# Side-chain substitutions in a minibinder against a RelE/StbE toxin

The target was a type II toxin-antitoxin system mRNA interferase toxin of the RelE/StbE family, from the Microgenomates group.

Target sequence: MFTLKITVTFSVTREKIVGSDEVLNKRIKTTLQKLAVNPSHPSLQSHKVNTQNYGIRWSSWVTGDIRIIWDYDSEQRLVIILLDIGTHSGTRKVYK

Starting minibinder sequence: MSEAEKPITEEEFEAAIAEMPEEDQENWRASVEEMKEKGSEELLRETFDFYKSMGNPFGMIKIRYLLSQRAQ

Predicted starting complex, target first:
Amino acid sequence: MFTLKITVTFSVTREKIVGSDEVLNKRIKTTLQKLAVNPSHPSLQSHKVNTQNYGIRWSSWVTGDIRIIWDYDSEQRLVIILLDIGTHSGTRKVYK
Amino acid sequence: MSEAEKPITEEEFEAAIAEMPEEDQENWRASVEEMKEKGSEELLRETFDFYKSMGNPFGMIKIRYLLSQRAQ
């Protein structure tokens, strides 16, 4: 089971994306639980992508167009760093 | 030839999708399309190795399909 290390960017962006959407908030929570248990969970569709702002990183699906950008911590075992959250298309793109 | 490069037929790919929960099947197909558009052979191989190391056979099949499509 991985410990999730939350960056300021991820936290701020998550808040903006969620707003008052309780369904989306719950889906993000569920996605993070799956990510912590097994980053390769089939529903996450985790894969490496060339991101807009972080180079080549892992991307996992939340729902629809929303993706979480993450990577393993190079210093600590069983730690995942949550780098960003956004869309794979549209106005808040996380992919190049 | 590596395990990721083993060919997979359209029929085998469709059979693997059909074994998934119905709510995951649409997301799986959308992920294939995203990875066709945004993936490279190198990134696909890295993702295959990740799926293999984590014990995700459905993910491995997805990458084999994507690599076989690029070869054709």

Each binding outcome here came from assessing a predicted interface, so structures and outcomes alike were computed rather than measured.

## Trial 1: Ser31 to Asp

Changing the binder's Ser31 to Asp was predicted to weaken binding. From helix 2, the serine had hydrogen-bonded to the target's Gln45 while resting against both Gln45 and Trp61. With aspartate there, the binder could not be placed reliably. A larger, charged group may have been a poor fit so close to the tryptophan ring. The starting design remained the parent sequence.

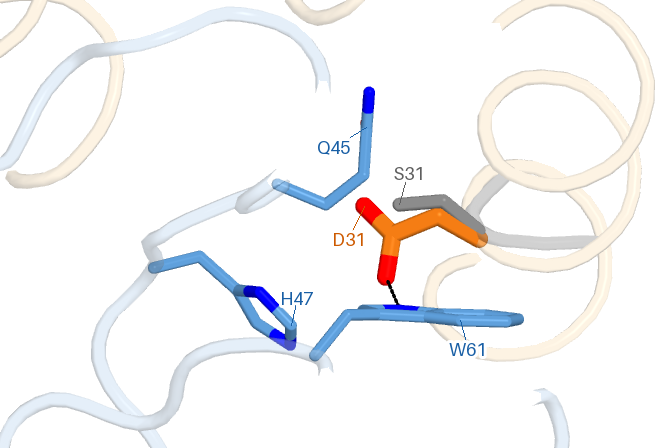
Binder Ser31 to Asp, with the old side chain in gray, the new one in orange, and the target's Gln45, His47 and Trp61 in blue. Here and below, any dashes link polar atoms that lie close in one sampled model; the description keeps to bonds found in a majority of the models.

## Trial 2: Glu34 to Lys

The substitution of Glu34 to Lys, also in the binder's helix 2, underperformed in silico. Glutamate had formed a salt bridge with the target's Arg67, hydrogen-bonded to His47 and Tyr95, and lain against Tyr95. The lysine variant had no dependable binding position and was dropped. Reversing the charge probably turned an attraction to the arginine into a repulsion.

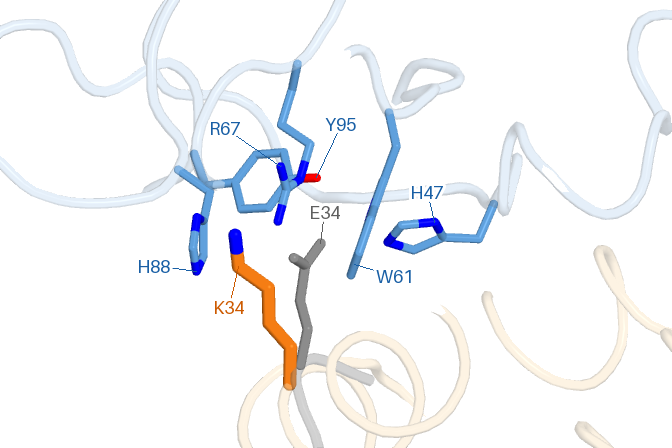
Binder Glu34 to Lys, overlaid on the parent's pose, with the target's His47, Trp61, Arg67, His88 and Tyr95.

## Trial 3: Trp28 to Thr

Predicted binding was stronger after the change of Trp28 to Thr in the binder's helix 2. Tryptophan had leaned against the target's Gln45, whereas threonine formed a hydrogen bond with it. A turn earlier in the helix, the binder's Asp24 also came into contact with the target's Ser43. A small side chain with a hydroxyl plausibly suited the glutamine's amide better, and may have let the helix settle closer. Thr28 became part of the parent sequence.

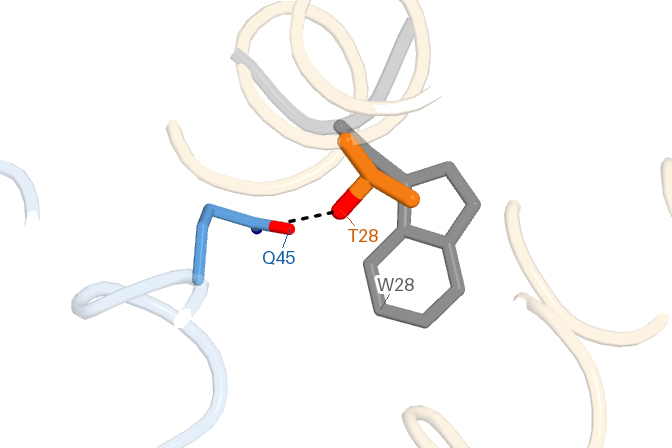
Binder Trp28 to Thr beside the target's Gln45.

## Trial 4: Asn56 to Val

In the loop after the binder's helix 3, Asn56 to Val was expected to hurt binding badly. Asparagine had hydrogen-bonded to the backbone of the target's Ser40, something valine's hydrocarbon side chain cannot do. No trustworthy arrangement of the complex emerged, perhaps because that bond was lost or because a branched residue disfavored the loop's shape. Asn56 was kept.

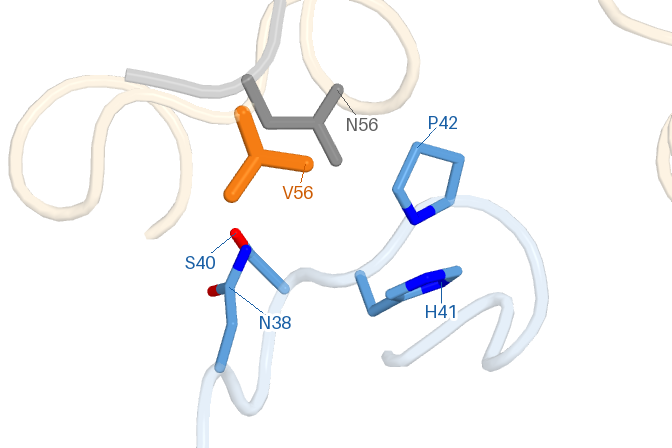
Binder Asn56 to Val, superimposed on the parent's pose, near the target's Asn38, Ser40, His41 and Pro42.

## Trial 5: Phe50 to Leu

Predicted binding was far weaker with Phe50 to Leu in the binder's helix 3. The phenyl ring had nestled among the target's Pro39, Ser40, Ser46 and Trp58, and without it the binder's placement became uncertain. Leucine is also hydrophobic, but it is smaller and lacks a flat face, so it probably could not fill the same space. The parent sequence retained Phe50.

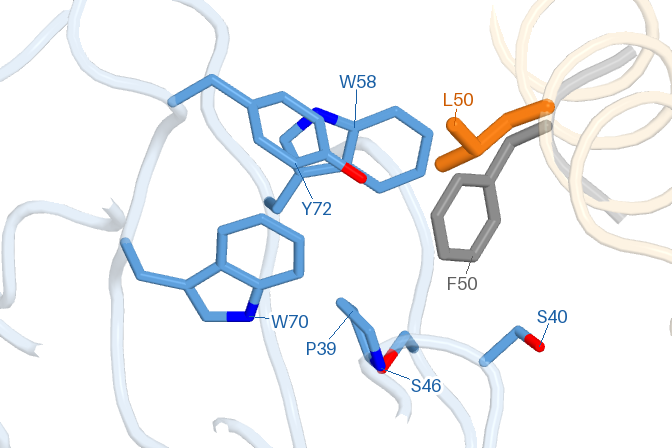
Binder Phe50 to Leu, laid over the parent's pose, among the target's Pro39, Ser40, Ser46, Trp58, Trp70 and Tyr72.

## Trial 6: Asn56 to Tyr

A binder carrying Asn56 to Tyr underperformed the parent sequence by a wide margin in silico. Where asparagine had linked the loop to the backbone of the target's Ser40, tyrosine left the complex poorly defined. Tyrosine can form hydrogen bonds, but its hydroxyl lies much farther from the main chain. Together with the valine result, this suggested a need for a short polar side chain, and asparagine stayed.

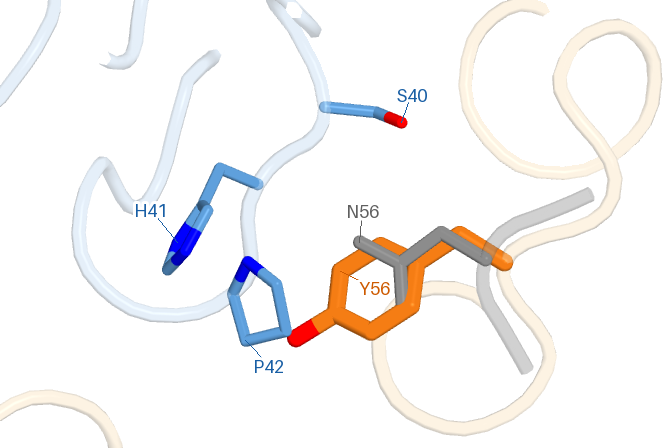
Binder Asn56 to Tyr alongside the target's Ser40, His41 and Pro42.

## Trial 7: Asp24 to Val

Changing Asp24 to Val, early in the binder's helix 2, was predicted to weaken binding greatly. Aspartate had rested against the target's Ser43, and the variant could not be positioned with any certainty. Valine removes a charge and brings a greasy, branched group next to a polar residue, either of which could have mattered. The substitution was discarded.

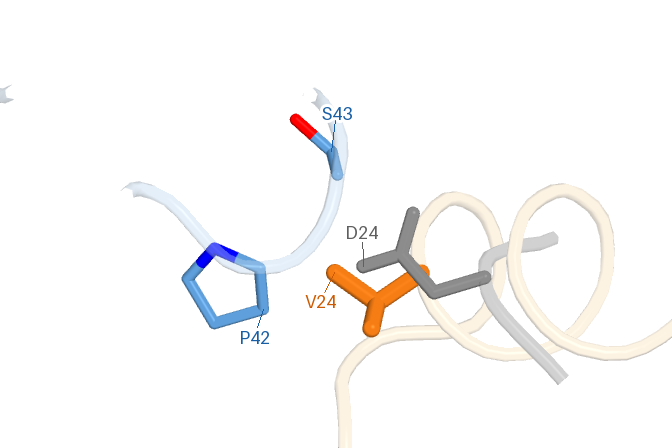
Binder Asp24 to Val near the target's Pro42 and Ser43.

## Trial 8: Asp24 to Asn

At the same binder position, Asp24 to Asn gave much weaker predicted binding. Asparagine is nearly the same shape as aspartate and could in principle touch the target's Ser43 in the same way, yet no reliable complex resulted. Both replacements removed the negative charge, which pointed to that charge as the useful feature, although the serine contact did not explain why. Asp24 remained.

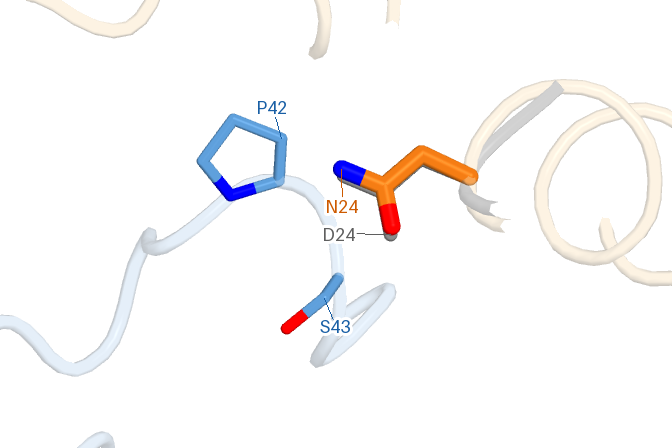
Binder Asp24 to Asn, overlaid on the parent's pose, with the target's Pro42 and Ser43.

## Trial 9: Thr28 to Tyr

The substitution of Thr28 to Tyr in the binder's helix 2 was expected to hurt binding severely. It removed the threonine that had hydrogen-bonded to the target's Gln45, and the binding geometry became unclear. Tyrosine's distant hydroxyl probably could not reproduce that bond. Bulk alone was an incomplete explanation, because the starting design had accommodated tryptophan here. The parent sequence kept Thr28.

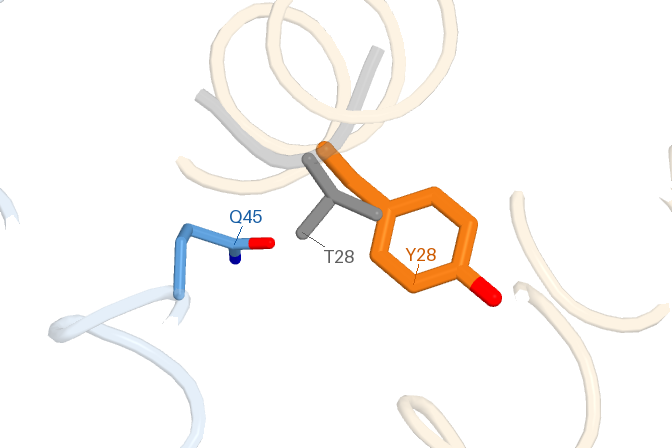
Binder Thr28 to Tyr next to the target's Gln45.

## Trial 10: Tyr51 to Leu

With Tyr51 to Leu in helix 3, the binder heavily underperformed in silico. Tyrosine had lain against the target's Ser40 and hydrogen-bonded to the backbone of Ser46. The leucine variant found no convincing position on the target, plausibly because it had neither the reach of the ring nor the hydroxyl at its tip. It was not carried forward.

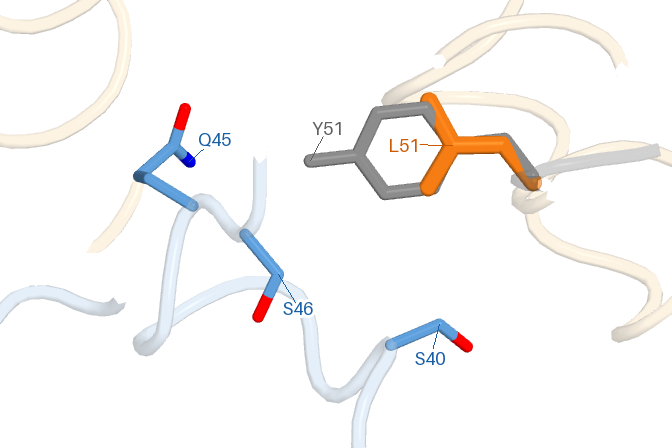
Binder Tyr51 to Leu with the target's Ser40, Gln45 and Ser46.

## Trial 11: Phe13 to Leu

In the binder's helix 1, Phe13 to Leu was predicted to strengthen binding. Neither residue touched the target consistently, and elsewhere the binder's Glu34 lost its packing against the target's Tyr95. The contacts therefore did not explain the gain, though a shift in how the binder's own helices fit together was one possibility. Leu13 joined Thr28 in the parent sequence.

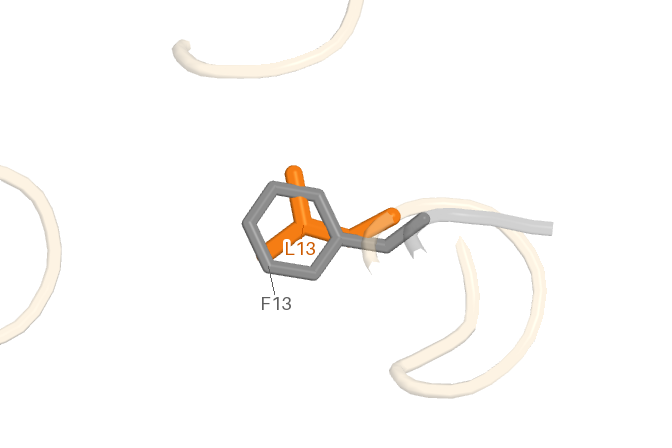
Binder Phe13 to Leu, with no target residue close enough to be drawn.

## Trial 12: Lys38 to Tyr

The variant with Lys38 to Tyr, in the binder's helix 2, outperformed the parent sequence in silico. Lysine had made no lasting contact with the target. Tyrosine hydrogen-bonded to the backbone of the target's His88 and settled against Tyr95. The binder's Glu34 also regained a hydrogen bond to the target's His47 and its packing against Tyr95. A rigid ring tipped with a hydroxyl appeared to extend the interface, and may have steadied the glutamate a turn away. Tyr38 was carried forward.

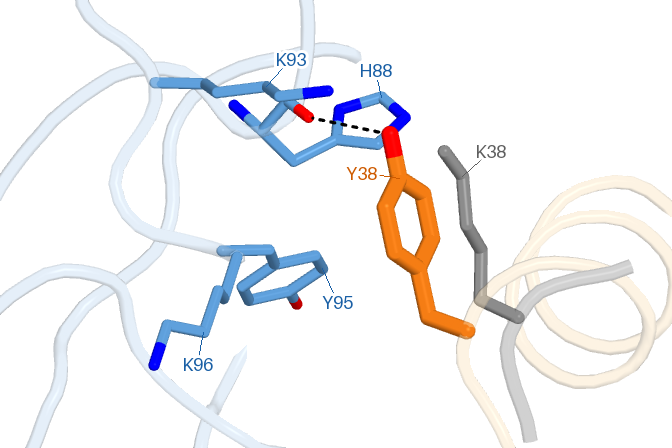
Binder Lys38 to Tyr near the target's His88, Lys93, Tyr95 and Lys96.

## Trial 13: Glu34 to Asn

Predicted binding became far weaker on changing the binder's Glu34 to Asn. In the parent sequence, this glutamate now hydrogen-bonded to the target's His47, Trp61 and Tyr95, formed a salt bridge with Arg67, and pressed against His88 and Tyr95. Asparagine, shorter and neutral, probably could neither span that network nor replace the salt bridge. The variant's placement was unresolved, and Glu34 stayed.

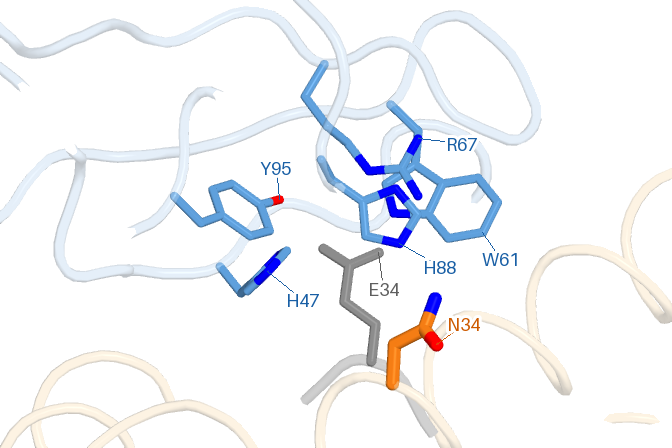
Binder Glu34 to Asn, superimposed on the parent's pose, among the target's His47, Trp61, Arg67, His88 and Tyr95.

## Trial 14: Tyr51 to Val

The change of Tyr51 to Val in the binder's helix 3 was predicted to weaken binding sharply. Tyrosine's contact with the target's Ser40 and its hydrogen bond to the Ser46 backbone both disappeared, and valine made no consistent contact in their place. Like leucine, it seemed too short and too nonpolar for the job. Tyr51 was retained.

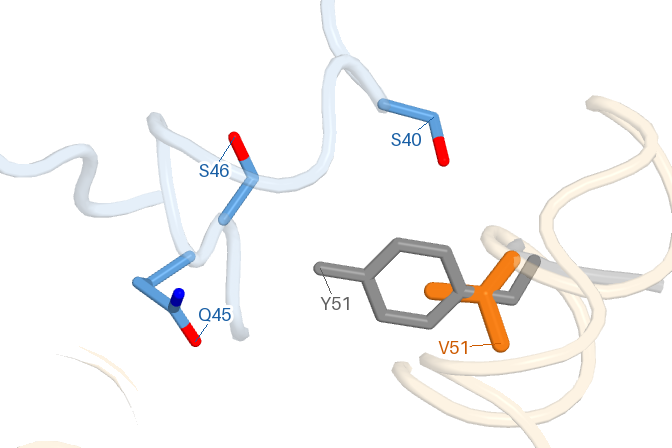
Binder Tyr51 to Val beside the target's Ser40, Gln45 and Ser46.

## Trial 15: Leu43 to Ile

Also in the binder's helix 3, Leu43 to Ile was expected to hurt binding a great deal. Leucine had lain across Lys48, Val49 and Ile56 on the target's strands. Isoleucine still touched Lys48 and Val49 but no longer reached Ile56. The two side chains have the same atoms, but isoleucine branches nearer the backbone, which may have spoiled the fit on this surface. The parent sequence kept Leu43.

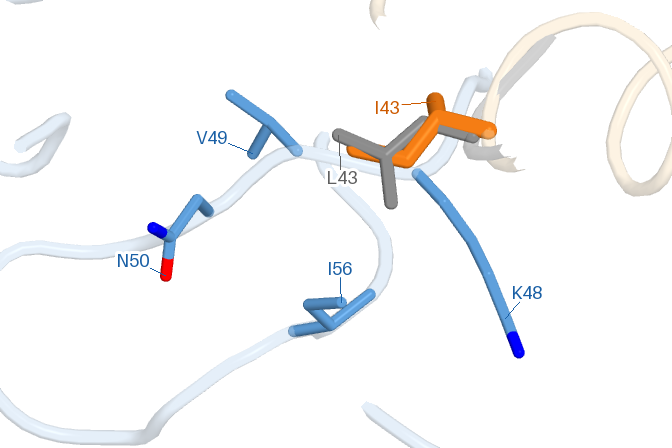
Binder Leu43 to Ile with the target's Lys48, Val49, Asn50 and Ile56.

## Trial 16: Glu34 to Ala

A binder with Glu34 to Ala greatly underperformed in silico. A methyl group cannot form a salt bridge with the target's Arg67 or hydrogen bonds with His47, Trp61 and Tyr95, and the variant gave no well-defined complex. Because alanine generally suits helices, the missing interactions were a likelier cause than damage to helix 2. The substitution was rejected.

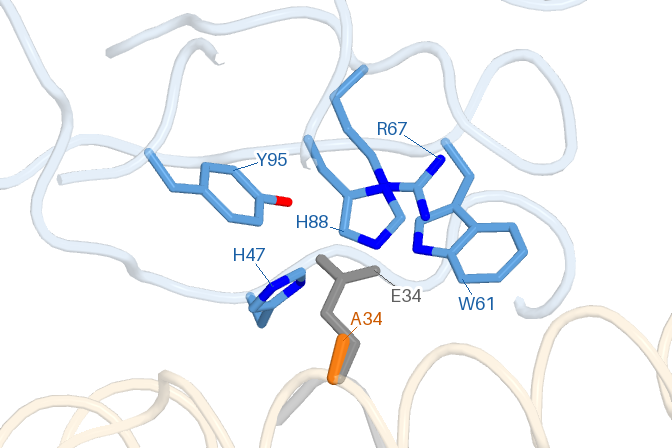
Binder Glu34 to Ala, laid over the parent's pose, with the target's His47, Trp61, Arg67, His88 and Tyr95.

## The resulting design

The best design overall came from trial 12 and combined Trp28 to Thr, Phe13 to Leu and Lys38 to Tyr. Its predicted binding was far stronger than that of the starting design, and its interface was modelled with confidence.

Final minibinder sequence: MSEAEKPITEEELEAAIAEMPEEDQENTRASVEEMKEYGSEELLRETFDFYKSMGNPFGMIKIRYLLSQRAQ

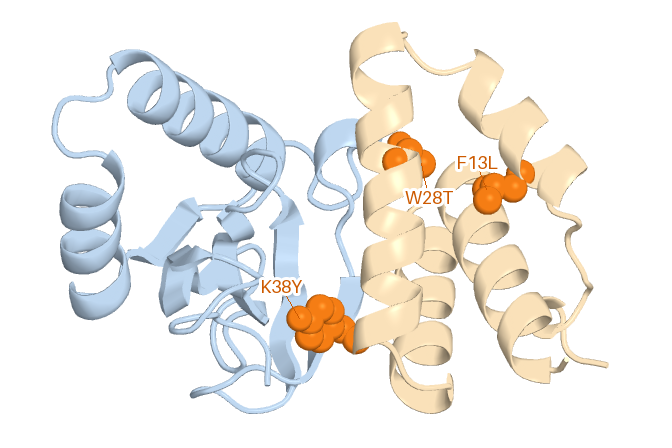
The whole final complex, with the target in pale blue, the binder in pale orange, and side chains that differ from the start as orange spheres.

## What this target wants from a binder

The predictions favored an interface carried mainly by the binder's helices 2 and 3. On helix 2, they favored a long, negatively charged Glu34 facing the target's Arg67 and the hydrogen-bonding rings around it. Small hydroxyl-bearing residues, Thr28 and Ser31, suited the target's Gln45. Aspartate was preferred at binder position 24, near the target's Ser43, while the binder's Tyr38 supplied a ring for the target's Tyr95 and a hydrogen bond for the His88 backbone.

On helix 3, shape appeared to matter closely. The predictions favored Leu43 against the target's strands, an aromatic Phe50 by the target's Pro39 and Trp58, and Tyr51 reaching the target's Ser46 backbone. In the following loop, a short polar Asn56 met the target's Ser40 backbone. Other modelled contacts went untested, including the salt bridge from binder Glu46 to target Lys48 and the hydrogen bond from binder Lys62 to target Gln45. Away from the interface, leucine was preferred to phenylalanine at binder position 13 for unclear reasons.

The binder changes to avoid, by these predictions, were removing the negative charge at 24 or 34, introducing one at 31, placing a large ring at 28, trading the rings at 50 or 51 for aliphatic side chains, and putting valine or tyrosine at 56. Even seemingly conservative substitutions, such as Asp24 to Asn and Leu43 to Ile, carried a large cost in predicted binding.